# Reshaping a minibinder against UreD

The target was the urease accessory protein UreD, possibly a single domain of it: MNPSVDLIDFGDAHGVTDLATFVGRARVAVPDGAVRLQVPAPGLLVATVAILEGTGLMGEGTVLGLRVVSIREAAPGVDATVSFRSVSDRLARHREEETTFSVPATTVTPSWAGLTPPRQGWERVGLLDGAAVRRIAEQGIAEVAEQPHQGGGGAAVAALRRRVWGAMSDTVPPIAAGLAFGAHVLGFLRPGETAAVATCGRWTRLSTVRGHVLMR

The starting design was a 92-residue minibinder: QRLSQRAAQRYFGDYAFRDPREAFEDARRLFLAASPEDLSELLRFLIEALRVLKATGISPEDRRRLRSFFATLLYFDDFSREDAEELFDLIR

Computed backbone of the complex, before any changes:
Amino acid sequence: MNPSVDLIDFGDAHGVTDLATFVGRARVAVPDGAVRLQVPAPGLLVATVAILEGTGLMGEGTVLGLRVVSIREAAPGVDATVSFRSVSDRLARHREEETTFSVPATTVTPSWAGLTPPRQGWERVGLLDGAAVRRIAEQGIAEVAEQPHQGGGGAAVAALRRRVWGAMSDTVPPIAAGLAFGAHVLGFLRPGETAAVATCGRWTRLSTVRGHVLMR
Amino acid sequence: QRLSQRAAQRYFGDYAFRDPREAFEDARRLFLAASPEDLSELLRFLIEALRVLKATGISPEDRRRLRSFFATLLYFDDFSREDAEELFDLIR
Repeated sequence: MNPSVDLIDFGDAHGVTDLATFVGRARVAVPDGAVRLQVPAPGLLVATVAILEGTGLMGEGTVLGLRVVSIREAAPGVDATVSFRSVSDRLARHREEETTFSVPATTVTPSWAGLTPPRQGWERVGLLDGAAVRRIAEQGIAEVAEQPHQGGGGAAVAALRRRVWGAMSDTVPPIAAGLAFGAHVLGFLRPGETAAVATCGRWTRLSTVRGHVLMR
Repeated sequence: QRLSQRAAQRYFGDYAFRDPREAFEDARRLFLAASPEDLSELLRFLIEALRVLKATGISPEDRRRLRSFFATLLYFDDFSREDAEELFDLIR
């Protein structure tokens, strides 16, 4: 067994900070969440988080955030899902000028980690501006905050969130509100910026200059 | 190839009046707004523009931002692998 951990060399310190920002924003929304770190090609690190976890075998209602970060190199075969806590603990010891990040050795297997959005076959269906996306997210947040939770169990909360984040917006193109929520939480889109909407099978993607949000 | 060089010259001509950071931001917005059939031509245009820009120098910080931006943008779209690899080689 190799005692050393998988090492990711970003080639500069900004890459590590980029990862830290992405995980930090996701952790605000999902404190006990996890990030999947993959190196699908030389020089590229893909970081995926779940902002909303779906239900059932198909994971319907899952909202993923995905960002690709340029790296110099990584250990062979990096594909690990690690808790935000483990990443944050590692980053708390990270020195400002360091260009490397060691992947936490303890992994987790959340249900969404097996969901792989298709890489190709997407059809663009339209554009949304950042103000529209922000409005959709804020309306859903307010709706969740305003709904009474009679009998208050986890199932009732989950049903409310599915109803709110599954609701289609009144925009052209319409999107499920969960896509806007993911973009809002992750800070992917500002009011003056544009997002592209695309579909592939059961997946819908909201693409921004800072990353993608995907919902099935 | 001559068309690609003309496109790069026109692109830089438009952005030669502006701060390179503003030119980069405008190119990012154009890429997101482009129709699917225009994306391949725009990518090749950006490759040629970056070839010219590389000759004048790009800061290491700007290179990383360009790499991450294009890596994220091109992750899902149907682009030629050869063009994507050429782009990343230019902004290494």

The site ran across the target's strands, where Val46, Leu66 and Val68 offered a hydrophobic surface near Arg119, Trp122, Arg205 and His212. Binder helix 4 lay along it, with Arg64 reaching target Asp12 and Asp18 at one end, and Tyr75 and Phe76 resting on the strands at the other. Binder helix 2 met target Val209 and Arg124.

All structures and binding outcomes here are predictions from modelled interfaces, not measurements. Each trial modified the best design so far, called the reference.

## 1. L39R + T72V

With L39R + T72V, the predicted affinity stayed about where it was. On helix 4, Val72 gave up threonine's hydrogen bond to the target Val68 backbone but packed against Val68 and Arg210 through His212, perhaps an even trade. On helix 3, Arg39 brought a positive charge close to target Arg124. The starting design remained the reference.

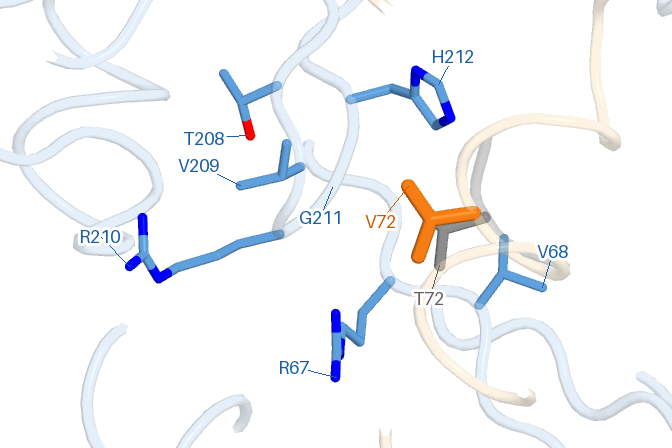
T72V near target Val68, Gly211 and His212, with the old side chain gray, the new one orange and target residues blue. Throughout, dashed lines are the polar contacts of just the one model drawn; the text counts only contacts that most of the models share.

## 2. P60D + Y75D

Introducing P60D + Y75D greatly decreased the predicted affinity. Tyr75 had covered target Val46, Leu66 and Val68, whereas Pro60 only grazed target Asp12. No reliable pose emerged, plausibly because a short carboxylate is a poor cover for hydrophobic side chains.

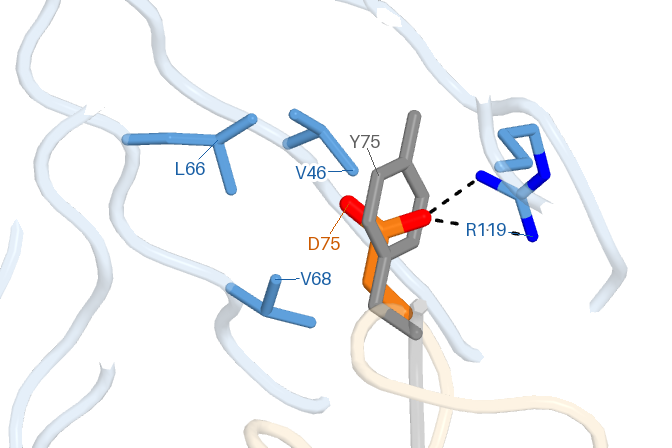
Y75D with target Val46, Leu66, Val68 and Arg119.

## 3. Y75L + F76N

In a word, the prediction for Y75L + F76N was worse, and by a long way. Phe76 had nestled among target Leu66, Pro118, Trp122, Arg205 and His212. With both rings gone from the end of helix 4, the binder could not be placed with confidence. Leucine and the small, polar asparagine probably filled too little of that surface.

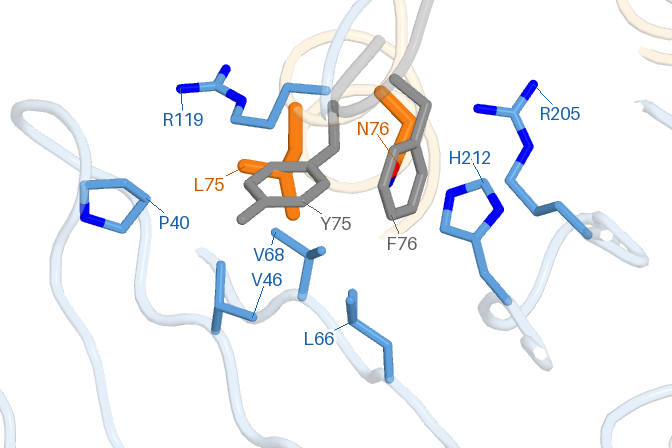
Y75L and F76N with target Val46, Leu66, Arg205 and His212.

## 4. A71I + Y75E

After A71I + Y75E, the binder was expected to bind far more loosely. Both original residues had touched target Val68, and the variant had no dependable pose. Glutamate would be costly to bury there, although the branched isoleucine might also have crowded the strand.

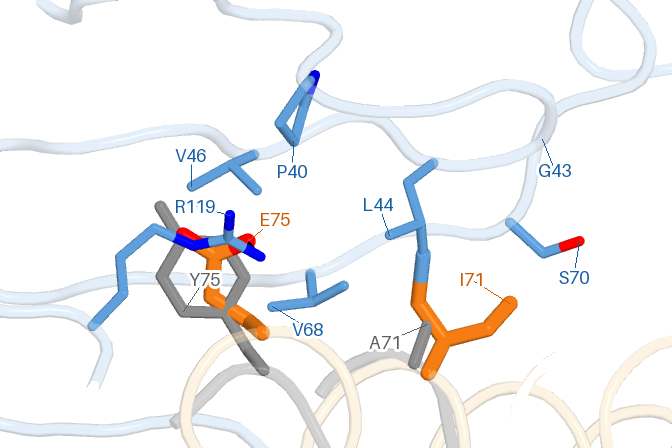
A71I and Y75E with target Val46, Val68, Ser70 and Arg119.

## 5. R21Y + L32A

Under R21Y + L32A, the modelled interaction was favoured. On helix 2, Leu32 had leaned on target Thr208 and Val209, with a backbone hydrogen bond to Arg124; the Ala32 backbone bonded to target Thr194 instead. Position 21 made no lasting contact either way, while binder Asp77 gained contacts along target Arg119 to Gly121. The smaller side chain may have let the binder settle differently. Both changes were carried forward.

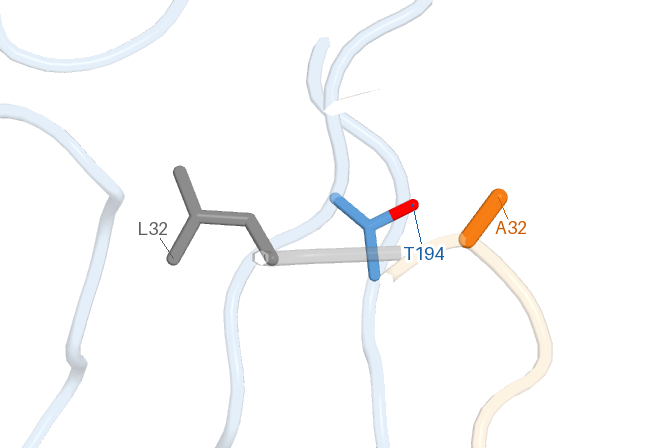
L32A beside target Thr194, with the old binder laid onto the new pose.

## 6. A32E + D78K

A32E + D78K made a looser predicted binder than the reference. Glu32 formed a salt bridge with target Arg124, but the bond to Thr194 disappeared and the pose shifted. In the loop after helix 4, Lys78 lost aspartate's salt bridge to target Arg205. Reversing a charge beside that arginine may have outweighed the new pairing.

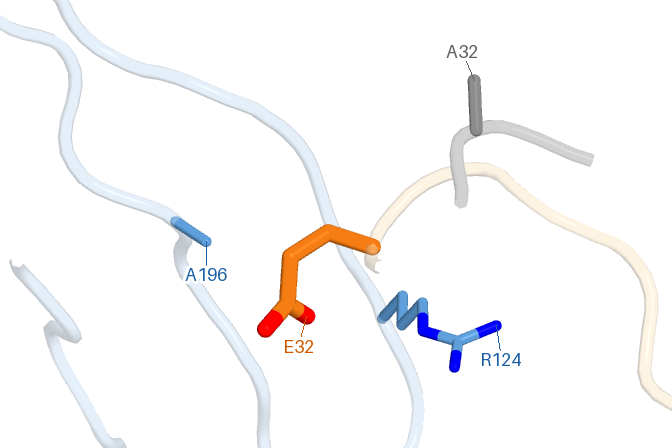
A32E with target Arg124 and Ala196, the old binder laid onto the new pose.

## 7. S68D + F88Q

With S68D + F88Q, the computed affinity rose. On helix 4, Asp68 kept serine's hydrogen bond to the target Ser70 backbone, adding a salt bridge to target Arg67 and packing against Val69, despite the like charge of nearby Asp18. On helix 5, Gln88 reached the target Pro42 backbone, where phenylalanine had made no stable contact. Either polar addition could have helped, and the pose also moved. This became the reference.

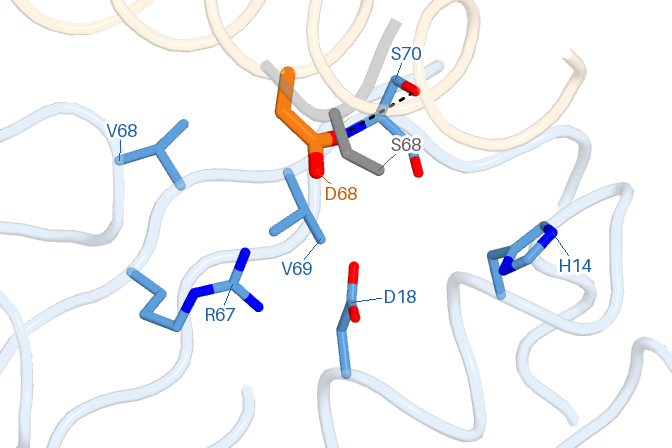
S68D among target Asp18, Arg67, Val69 and Ser70.

## 8. A34W + E61Q

Introducing A34W + E61Q decreased the predicted affinity. Loop residue 34 only brushed target Arg124, even as tryptophan. On helix 4, Gln61 largely lost glutamate's packing against target His14, and binder Leu39 and Asp77 lost contacts too. The added bulk apparently bought nothing in return.

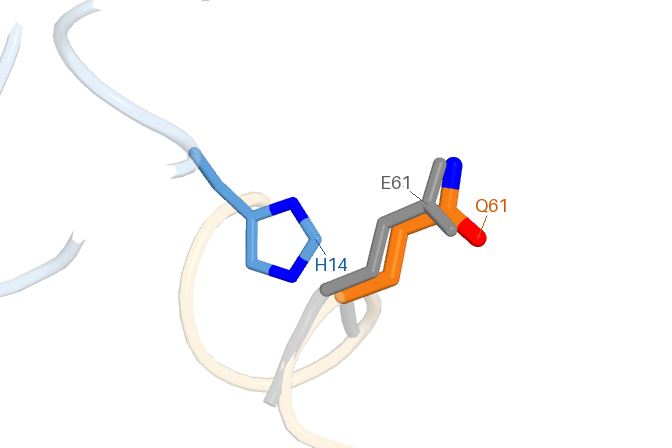
E61Q beside target His14.

## 9. D68W + Y75W

The computed verdict on D68W + Y75W was much worse. No trustworthy pose remained. Replacing Asp68 removed the charge that paired with target Arg67, and an indole at 75 may not have fitted tyrosine's place against target Pro40, Val46 and Val68. Either change could have been responsible.

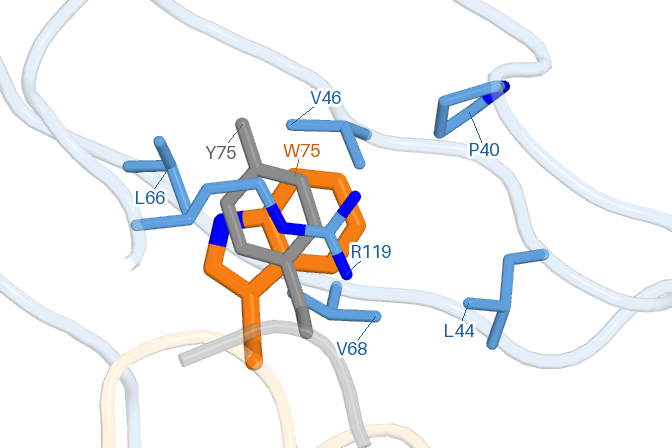
Y75W with target Pro40, Val46, Val68 and Arg119.

## 10. F24A + F31W

After F24A + F31W, the binder was predicted to bind tighter. Trp31 kept phenylalanine's backbone hydrogen bond to target Arg124, and Ala24 merely skimmed target Val209, so the direct contacts explain little. Elsewhere on helix 2, Tyr21 now packed against target Val209 and Arg210, and Glu25 against target Glu193, suggesting a better seated helix. Both changes were kept.

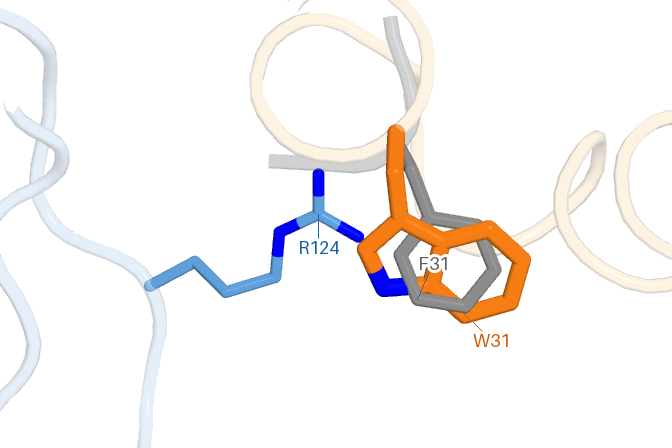
F31W beside target Arg124.

## 11. E61T + F76V

Under E61T + F76V, the modelled interaction was strongly disfavoured. Thr61 exchanged packing on target His14 for a hydrogen bond. Val76 still touched target Arg205 and His212 but no longer reached Leu66, Val68 or Trp122, which suggests an underfilled pocket.

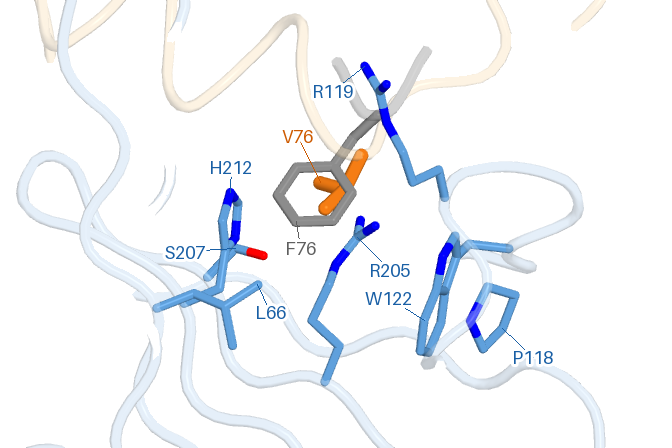
F76V with target Leu66, Trp122, Arg205 and His212.

## 12. R67L + F76S

R67L + F76S gave a far looser predicted binder than the reference. Binder Leu67 could not keep arginine's salt bridge to target Asp12, and Ser76 scarcely reached the pocket phenylalanine had occupied. Helix 4 thus lost both a charge pair and hydrophobic packing, and both losses probably mattered.

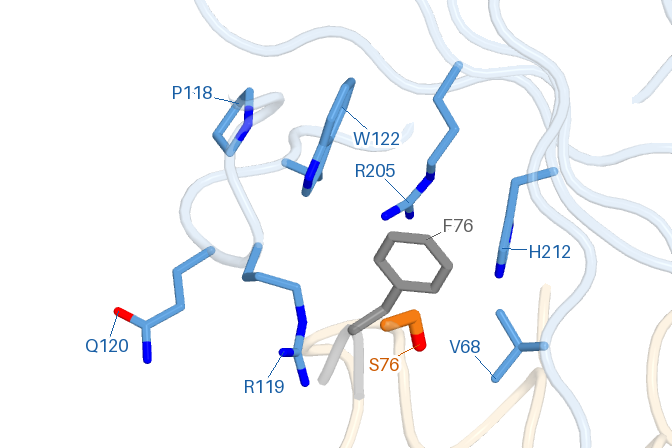
F76S with target Arg119, Trp122, Arg205 and His212.

## 13. Y75L + D77F

With Y75L + D77F, the predicted affinity fell steeply. Tyr75 had spanned target Pro40, Leu44, Val46, Val68 and Arg119, while the Asp77 backbone bonded to target Gln120. The variant found no convincing pose. As in trial 3, hydrophobicity alone seemed insufficient at 75, though the altered loop could share the blame.

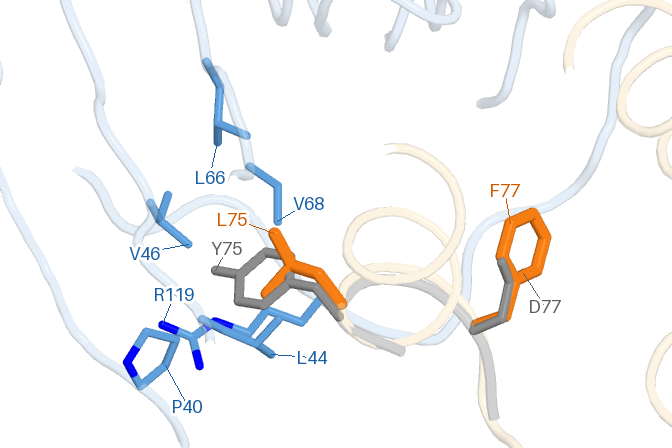
Y75L and D77F with target Pro40, Leu44, Val46 and Arg119.

## 14. A71Q + T72V

Introducing A71Q + T72V sharply decreased the computed affinity. Gln71 added a hydrogen bond to the target Ser70 backbone, and Val72 packed more fully than threonine had. Yet binder Glu25, Arg28 and Glu61 lost contacts with target Val209, Thr194 and His14, respectively. Since T72V was tolerated in trial 1, the longer side chain at 71 is the likelier cause, although the background differed.

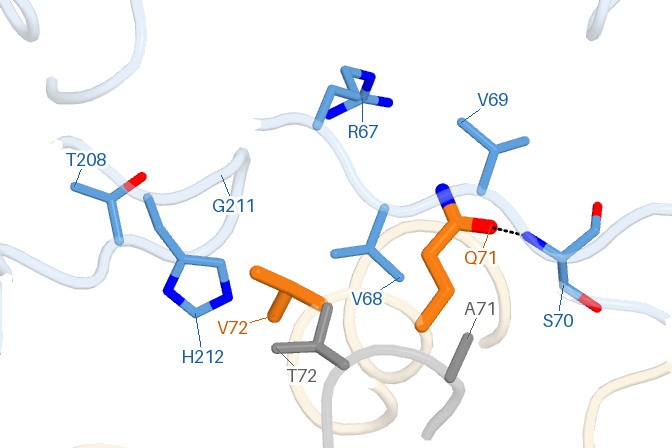
A71Q and T72V with target Val68, Val69, Ser70 and His212.

## 15. E25L + F76W

Summed up briefly, E25L + F76W was predicted to be far worse. Trp76 stayed in the pocket and hydrogen-bonded to target His212. Leu25, however, lost glutamate's hydrogen bonds to target Thr194, and binder Arg28 lost its own. Breaking this polar network may explain the result, though the larger ring cannot be cleared.

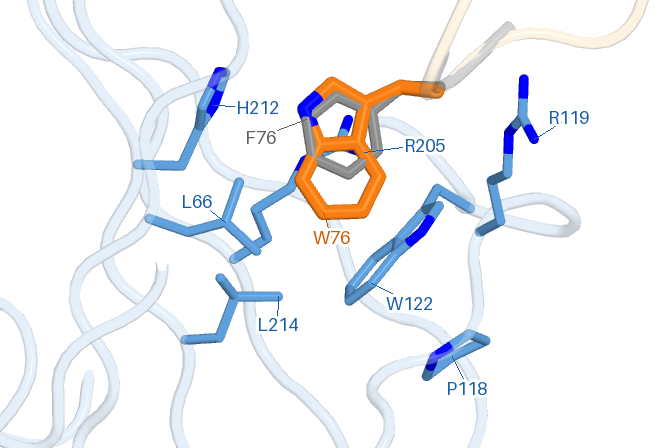
F76W with target Leu66, Trp122, Arg205 and His212.

## 16. W31Y + Y75E

After W31Y + Y75E, the binder was expected to bind much more loosely. It could not be placed reliably. Trp31 had bonded to the target through its backbone, so suspicion falls mainly on putting a carboxylate against Tyr75's hydrophobic patch, as in trial 4.

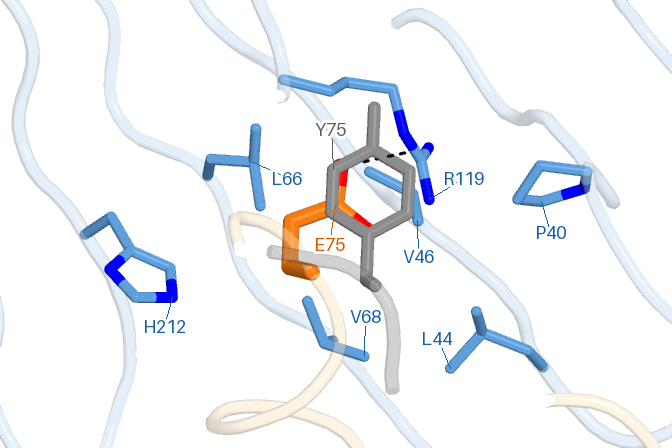
Y75E with target Pro40, Leu44, Val46 and Val68.

## 17. R29E + E61I

Under R29E + E61I, the modelled interaction was disfavoured. On helix 2, Glu29 swapped arginine's hydrogen bond to the target Gly192 backbone for one to Thr194. Ile61 still packed against target His14, but binder Arg64 no longer did. That loss, or extra negative charge near target Glu193, may have been the cost.

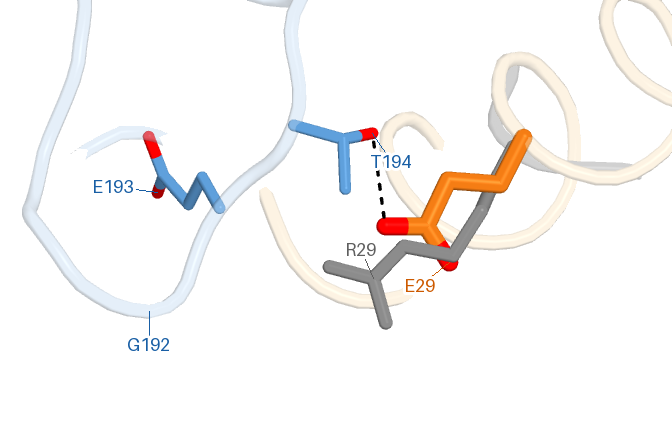
R29E with target Gly192, Glu193 and Thr194.

## The final design

The best design came from trial 10. It carried R21Y + F24A + F31W + L32A + S68D + F88Q and was predicted to bind far better than the start, with a confidently modelled interface.

Final sequence: QRLSQRAAQRYFGDYAFRDPYEAAEDARRLWAAASPEDLSELLRFLIEALRVLKATGISPEDRRRLRDFFATLLYFDDFSREDAEELQDLIR

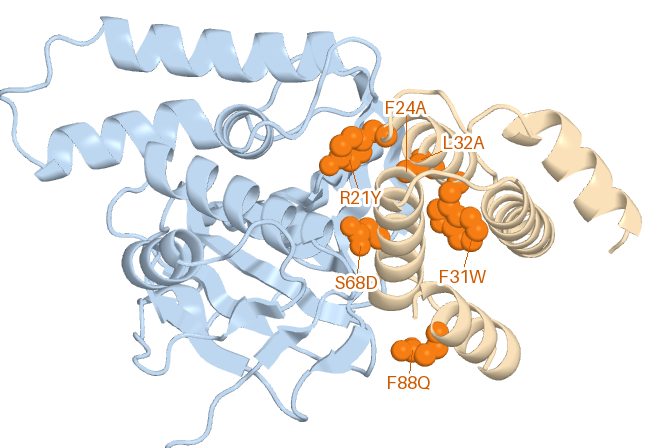
The final complex, with the target pale blue, the binder pale orange and side chains that differ from the start as orange spheres.

## What UreD wants from a binder

The predictions favour Tyr75 on the target's Val46 and Val68 patch, and Phe76 in the pocket lined by target Leu66, Trp122 and His212. Every variant replacing either fared far worse, whether the substitute was acidic, polar, aliphatic or tryptophan. Changes always came in pairs, so individual contributions remain inferences.

Along the rest of binder helix 4, they favour a small Ala71, Asp68 hydrogen-bonding to target Ser70, Glu61 against target His14, and arginines at 64, 65 and 67 facing target Asp12 and Asp18. On helix 2, they favour alanines at 24 and 32, aromatics at 21 and 31, and polar Glu25 and Arg28 holding target Thr194. A polar Gln88 can reach the target Pro42 backbone.

They argue against disturbing the aromatic pair, enlarging binder position 71, making 25 hydrophobic, or placing a positive charge at 78 beside target Arg205.